Refining a minibinder against a beta-ketoacyl synthase domain

Our target is a beta-ketoacyl synthase N-terminal domain-containing protein from Actinomycetes, and our binder is a helical protein of 69 residues. Every structure and every verdict on binding here comes from computation, not measurement.

Target sequence: MTGTRSTAEATLGARVVDARWPESDVDTLPSIPGFILSDFTPLVAAVAERCLRVHHGEPPADPARAARTGLVLASARGDTTTLRIVTEAVAAGRRVPPLLFFQSNPNAVLGHVAARWGLGGPVVCVSPTGDPMADALACAELLIDAGDADEAVVVVAELGEDGDQTGGAEALLVTAEGRA

Starting design: GFFSQQIYEKFAEAYGMDDLDESKGPEDSFELVVELKKEAKNAEEFIKEAKKYFPMFSDEDFEEVYYEL

Predicted structure:
Amino acid sequence: MTGTRSTAEATLGARVVDARWPESDVDTLPSIPGFILSDFTPLVAAVAERCLRVHHGEPPADPARAARTGLVLASARGDTTTLRIVTEAVAAGRRVPPLLFFQSNPNAVLGHVAARWGLGGPVVCVSPTGDPMADALACAELLIDAGDADEAVVVVAELGEDGDQTGGAEALLVTAEGRA
Amino acid sequence: GFFSQQIYEKFAEAYGMDDLDESKGPEDSFELVVELKKEAKNAEEFIKEAKKYFPMFSDEDFEEVYYEL
Repeated sequence: MTGTRSTAEATLGARVVDARWPESDVDTLPSIPGFILSDFTPLVAAVAERCLRVHHGEPPADPARAARTGLVLASARGDTTTLRIVTEAVAAGRRVPPLLFFQSNPNAVLGHVAARWGLGGPVVCVSPTGDPMADALACAELLIDAGDADEAVVVVAELGEDGDQTGGAEALLVTAEGRA
Repeated sequence: GFFSQQIYEKFAEAYGMDDLDESKGPEDSFELVVELKKEAKNAEEFIKEAKKYFPMFSDEDFEEVYYEL
């Protein structure tokens, strides 16, 4: 039975995860070459890497283990900032920054994390039909049961609504033995 | 789903692009341009190679990508 957790846990429910963003009021997101104008991709990367540090230490991870480590991302709303910027530019007849095209596929940031950590397992983005974490966990379990991975880092990330809020993200490692 | 599909629909509207779901190219597009940058000797070579895959973007577009990657 898990013990009492912080106000953040009470707000997000009782789910226990390996990593969160933000961890504090002063938490900041990384700047990653090739990813511009949106907090979504650095949010995904930050929380995924925090989870990987808990379980693998520093990048790159041990090759024997990492070859069988997958990544799963679920988001109900996705990169709403990139959508807004592109929508506004198109409506105004202005040029859309081309990196927004490339970063809009979530495989871009997941591939960045996988390359940095040496992960060789499947990389999957889930369009949730219900609770994003539950859907992402189910996907990770299917990958492991099929033998495509020995473990997977599962990420749920959502930007804040209505503009300037960064949002939040959670991640945990799912394994064949305990699916912790 | 709604997540990335809506963004790609806006790009298709803006640039007259074909149905991206049919090509499967967008799934690996970031990795492709990163690899093209690694192989290119300079921005000019990158622009030439990248336009073969993404002819909807201009030379100026790919110059920007080259220096931001």

The binder's first helix lies along target L83, V86 and V90. Binder F30, F54, F57 and F62 gather around target F102, while D61 and E64 form salt bridges with target R95. Each mutant is built on, and compared with, the current lead, initially this design.

We begin with F3W and S29P. Binder F3, in the first helix, rests on target F40, G78, P106 and C125, and S29, in the second, meets target F102. Does this pair damage the interface?

Result: No, it likely benefits binding, and the mutant becomes the current lead. W3 trades target C125 for R77 and D79, while P29 adds target F101 and N105. The larger ring may cover more surface and proline may steady the start of its helix, but we cannot divide the credit.

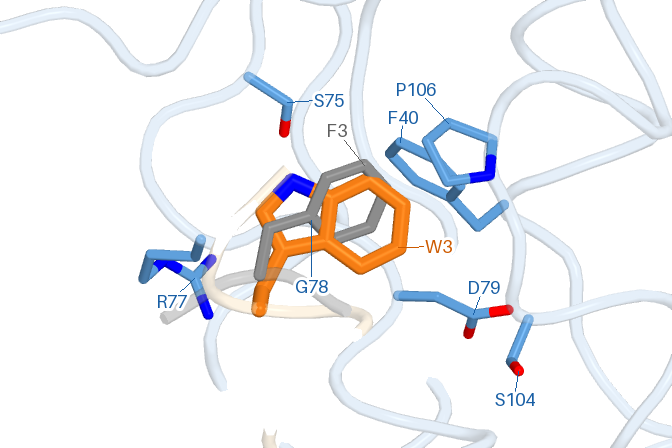
F3W near target F40, R77, D79 and P106, with the old side chain gray, the new one orange and target residues blue. The close-ups each come from a single predicted structure, whose polar contacts are dashed; some don't hold up in repeat predictions, and the text doesn't count them.

Next come Y15L and F57V. Binder Y15 only grazes target V96, whereas F57, in a loop, lies against target P98, F101 and F102. Do these make a better binder?

Result: No, a far worse one by prediction. L15 has no steady contact, and V57 keeps only target P98. Valine is probably too short to reach the two target rings, though Y15L may share the blame.

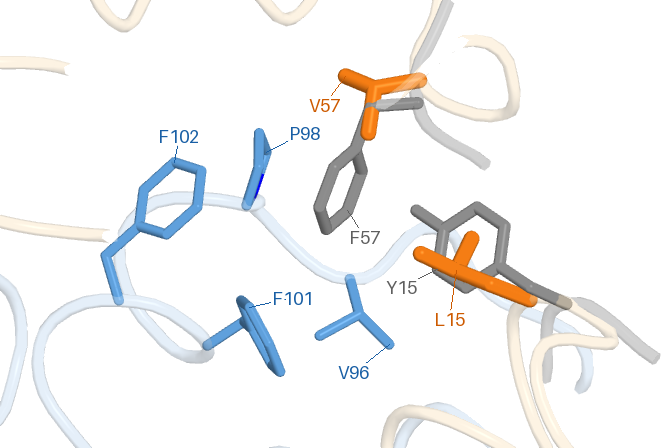
F57V and Y15L with target V96, P98, F101 and F102.

Now take F30Y with F57R. Binder F30, in the second helix, touches target G34, F35, F102 and A108, and F57 has the contacts we just met. Does binding improve or worsen?

Result: It is predicted to worsen greatly. Y30 keeps its neighbors, adds target Q103 and hydrogen-bonds to the backbone of target G34, but R57 holds only target F101. A charge on this nonpolar patch is a plausible cause, although the new hydroxyl could also be costly.

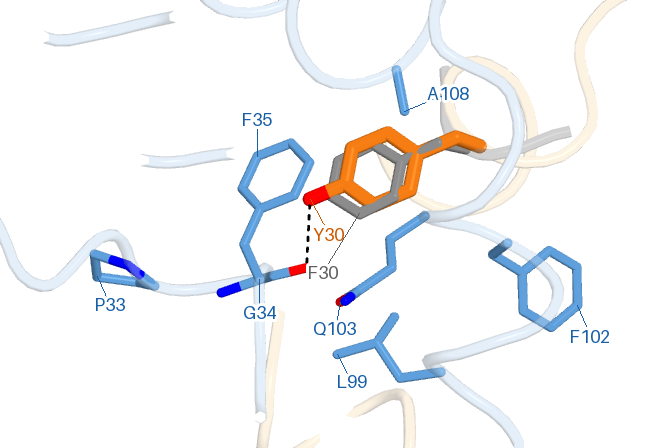
F30Y with target G34, F35, F102, Q103 and A108.

Binder D28 sits in the loop before the second helix, against target N107. Should we worry that reversing its charge with D28K might wreck binding?

Result: No, predicted binding is about the same, and the current lead stays. K28 makes no steady contact, which suggests that the aspartate contributes little and that lysine can turn toward solvent.

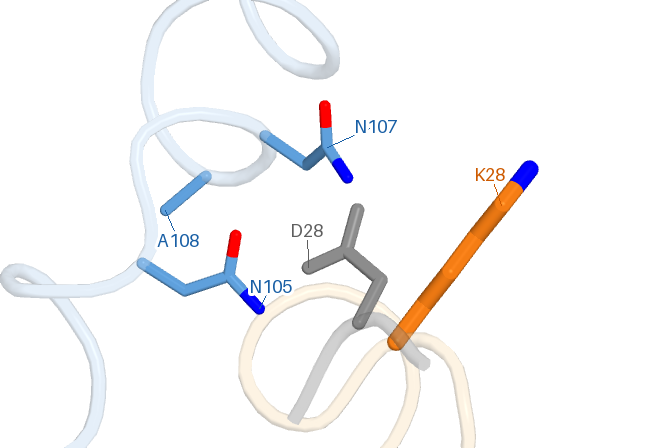
D28K with target N105, N107 and A108.

Consider Y15W and E64F. Binder Y15 is at the fringe of target V96, while E64, in the fourth helix, pairs with target R95 and touches P98. Do these replacements harm the interface?

Result: Yes, binding likely suffers. W15 reaches target F101 and F64 reaches target L99, but the salt bridge from position 64 is gone, as is the backbone hydrogen bond between binder E68 and target G34. The added nonpolar contact may not repay those losses.

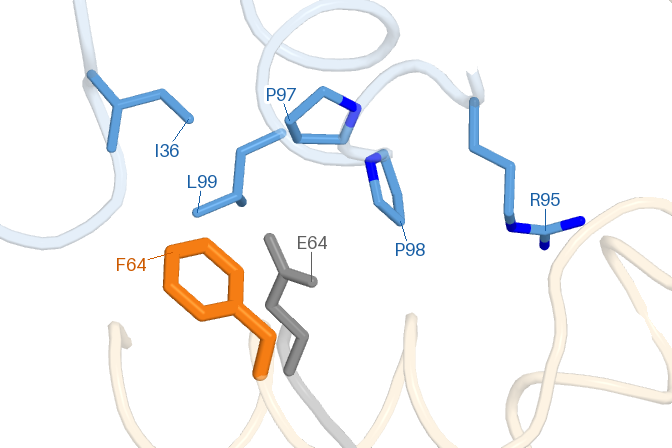
E64F with target R95, P98 and L99.

Binder D61, in the same helix, also pairs with target R95 and touches P98. Does D61Y alone give us a better binder?

Result: No, the prediction is for a worse one. Y61 stays against target P98 and hydrogen-bonds to its backbone, but gives up the salt bridge. Binder F57 also loses target P98 and F102, so the bulky ring may crowd a neighbor as well as remove a useful charge.

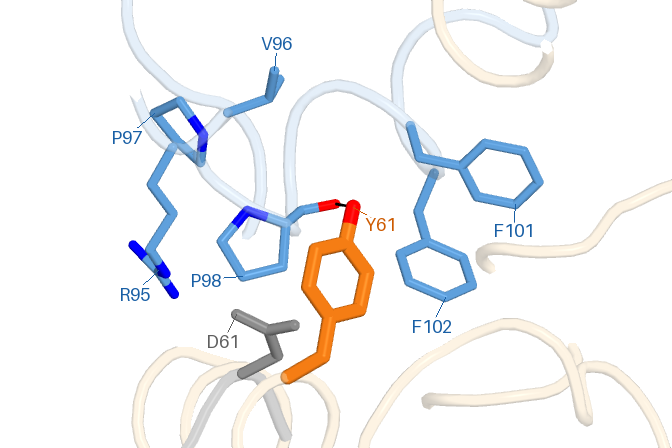
D61Y with target R95, P98, F101 and F102.

Here are S4Q, Q6E and E68M together. In the first helix, binder S4 skims target S104 and P106, and Q6 rests on target L83. Binder E68 touches target L99 and shares a backbone hydrogen bond with target G34. Which way does binding move?

Result: It is predicted to improve, and all three replacements enter the current lead. Q4 lies against target S104, N105 and P106, while E6 and M68 keep their predecessors' contacts. Glutamine's reach may help, as may a nonpolar methionine beside leucine, but no replacement is tested alone.

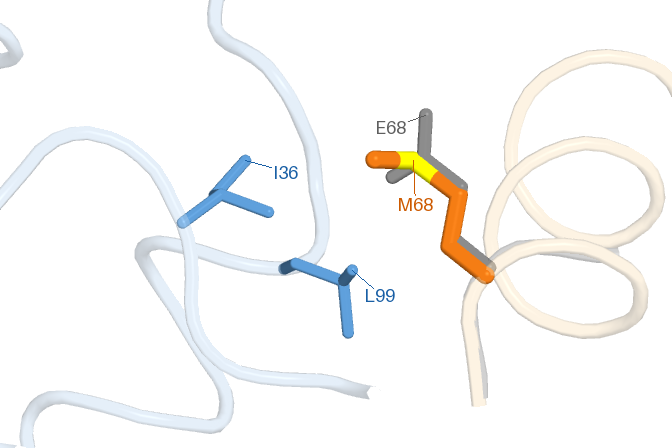
E68M with target I36 and L99.

Turn to I7E, P29V and L69K. Binder I7, in the first helix, sits against target T82, L83, V86 and S104, and P29 against target F101 and F102. The binder's terminal L69 brushes target P33, G34 and L99. Is there cause for concern?

Result: Yes, binding is predicted to be far worse. The mutant cannot be placed reliably on the target, so we have no new contacts to read. Burying a glutamate beside leucine and valine is a reasonable suspect, but either other change could contribute.

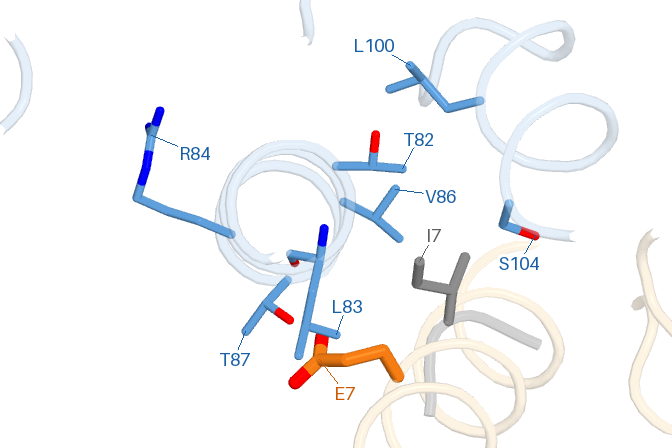
I7E, overlaid on the earlier design's pose, with target T82, L83, V86 and S104.

What about E27S with L69N? The backbone of binder E27, in a loop, hydrogen-bonds to target N105, and L69 has only its glancing contacts. Does the interface suffer?

Result: Yes, predicted binding falls sharply. S27 has no steady contact, and N69 just reaches target H112. Binder F30 moves from target G34 and F35 to N105 and N107, suggesting that the binder has shifted. The contacts do not reveal which replacement moves it.

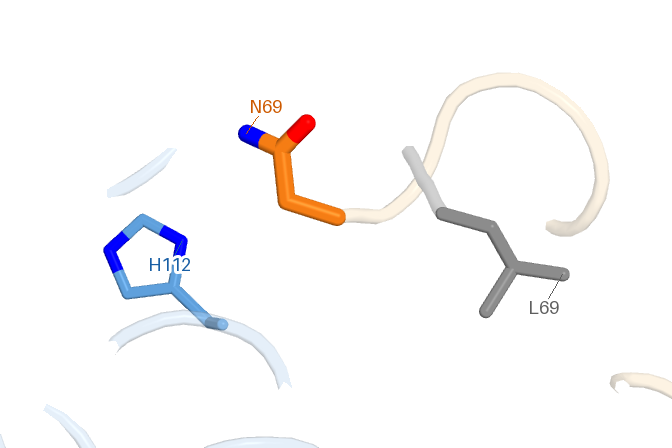
L69N with target H112, the old binder overlaid on the new pose.

We return to binder P29 and its neighbors, target F101 and F102. Is the binder any better with P29D?

Result: No, it is predicted to be much worse. D29 keeps only target F101, and binder I7, F11 and E13 lose contacts too. A carboxylate probably suits this aromatic surface poorly, and losing proline's rigidity may unsettle the pose.

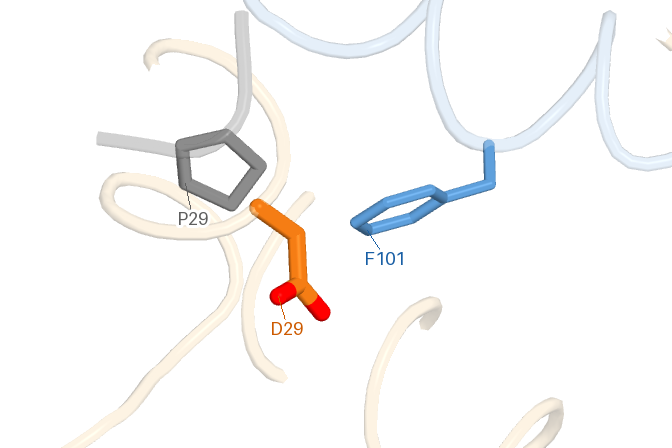
P29D with target F101, the old binder overlaid on the new pose.

Now try I7M and A14L, both in the first helix. Binder I7 contacts target T82, L83, V86 and S104, and A14 touches target V90. Does this help binding or hurt it?

Result: Neither; the prediction looks neutral, and we keep the current lead. M7 exchanges target V86 for D79, and L14 spreads over target V86, A89, V90 and V96. This face seems to tolerate other nonpolar side chains, though gains and losses could be cancelling.

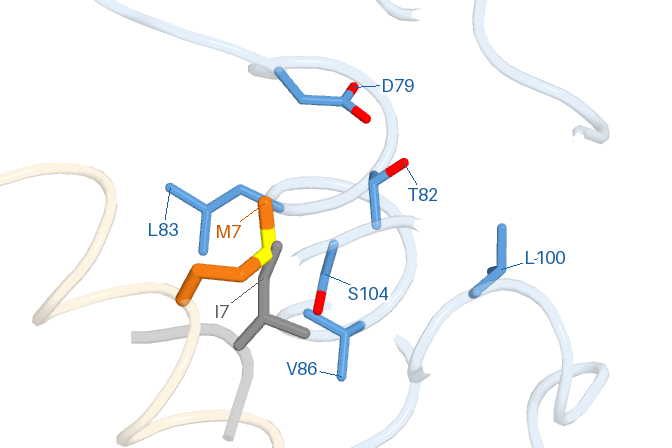
I7M with target D79, T82, L83, V86 and S104.

In the current lead, binder D28 makes only faint contact with target N105, N107 and A108. Might D28N put binding at risk?

Result: No, it is expected to enhance it, and this mutant takes over as the current lead. N28 settles against target N107 and hydrogen-bonds to its backbone, while the backbone of binder E27 also bonds to that residue. Asparagine has nearly aspartate's shape but can donate a hydrogen bond, which plausibly explains the gain.

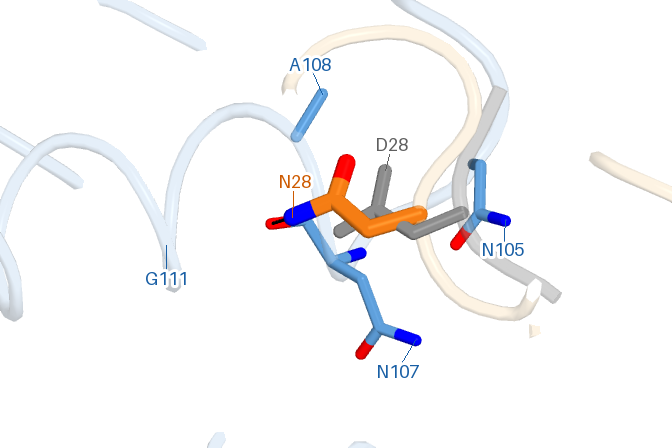
D28N with target N105, N107, A108 and G111.

Suppose we exchange that asparagine, bonded to target N107, for threonine. Does N28T damage the interface?

Result: Yes, binding likely suffers badly. T28 touches target N105 instead, and binder E27 loses its backbone bonds to target N105 and N107. Since lysine is tolerated here earlier without steady contact, a missing contact seems insufficient to explain this. Threonine's branching near the backbone may distort the loop.

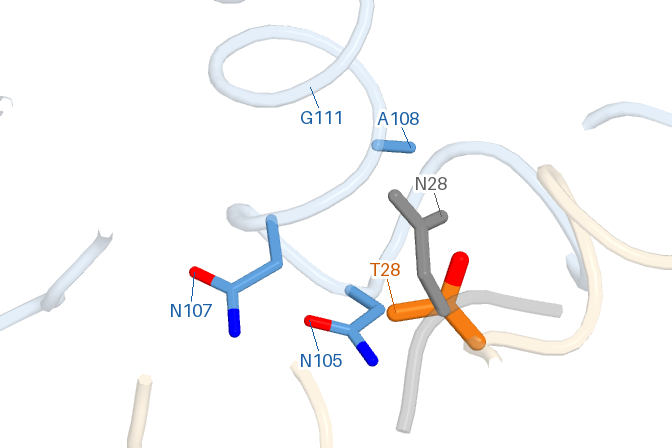
N28T with target N105, N107, A108 and G111.

Look now at F11R and E27L. Binder F11, in the first helix, nestles among target V86, V96, L100 and F101, and E27 makes those backbone bonds to target N105 and N107. Do we get a better binder?

Result: No, a much worse one, as modelled. R11 touches target F101 and hydrogen-bonds to its backbone and to target S104, but abandons the other nonpolar partners. L27 keeps only the bond to target N105. Vacating the hydrophobic pocket is probably costly, though the two effects are not separated.

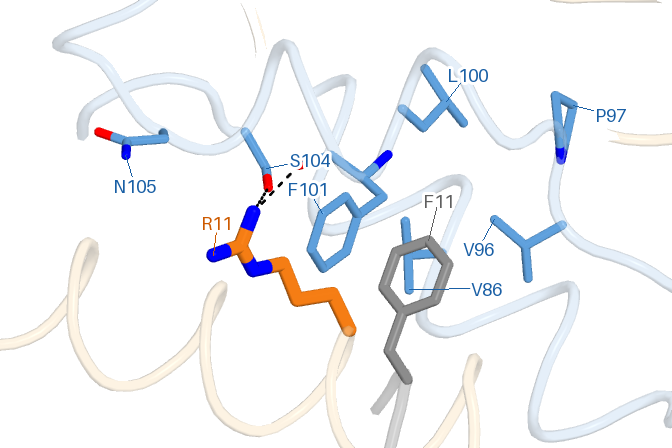
F11R with target V86, V96, L100, F101 and S104.

Binder F57 still lies against target P98, F101 and F102. Does F57K improve or worsen binding?

Result: It worsens predicted binding by a wide margin. K57 reaches both target phenylalanines but loses P98. This replacement stands alone and agrees with the valine and arginine mutants, so the site probably wants a broad, uncharged ring.

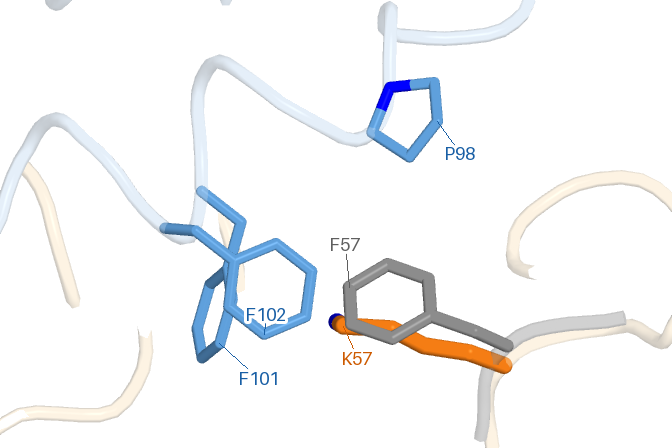
F57K with target P98, F101 and F102.

The best design overall is therefore the D28N mutant, carrying F3W, S4Q, Q6E, D28N, S29P and E68M. It is predicted to bind far better than the starting design, with a confidently modelled interface.

Final design: GFWQQEIYEKFAEAYGMDDLDESKGPENPFELVVELKKEAKNAEEFIKEAKKYFPMFSDEDFEEVYYML

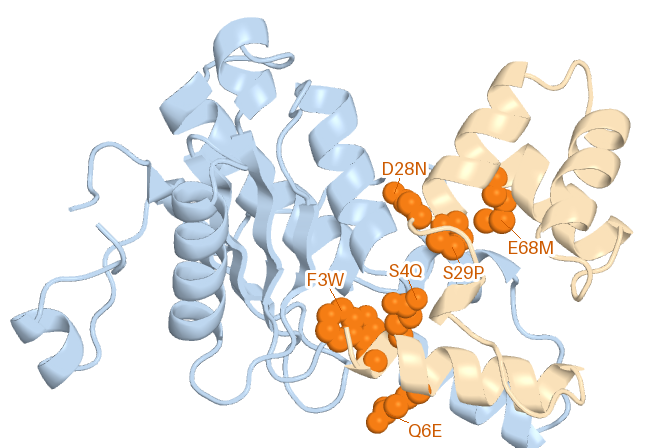
The final complex, with the target pale blue, the binder pale orange and side chains that differ from the start as orange spheres.

So what does this target want? The predictions favor nonpolar cover for target P98, F101 and F102, with phenylalanine at binder position 57 and proline at 29, alongside binder F30, F54 and F62. They favor asparagine at 28 for the backbone of target N107, and acids at 61 and, less certainly, 64 for target R95. On evidence from combined replacements, they also favor tryptophan at 3, glutamine at 4, methionine at 68, a nonpolar side chain at 7, phenylalanine at 11 and keeping E27.

They argue against charges on the hydrophobic surfaces, threonine at 28, and trading salt bridges for bulky rings. A new hydrogen bond does not appear to make up for lost nonpolar packing.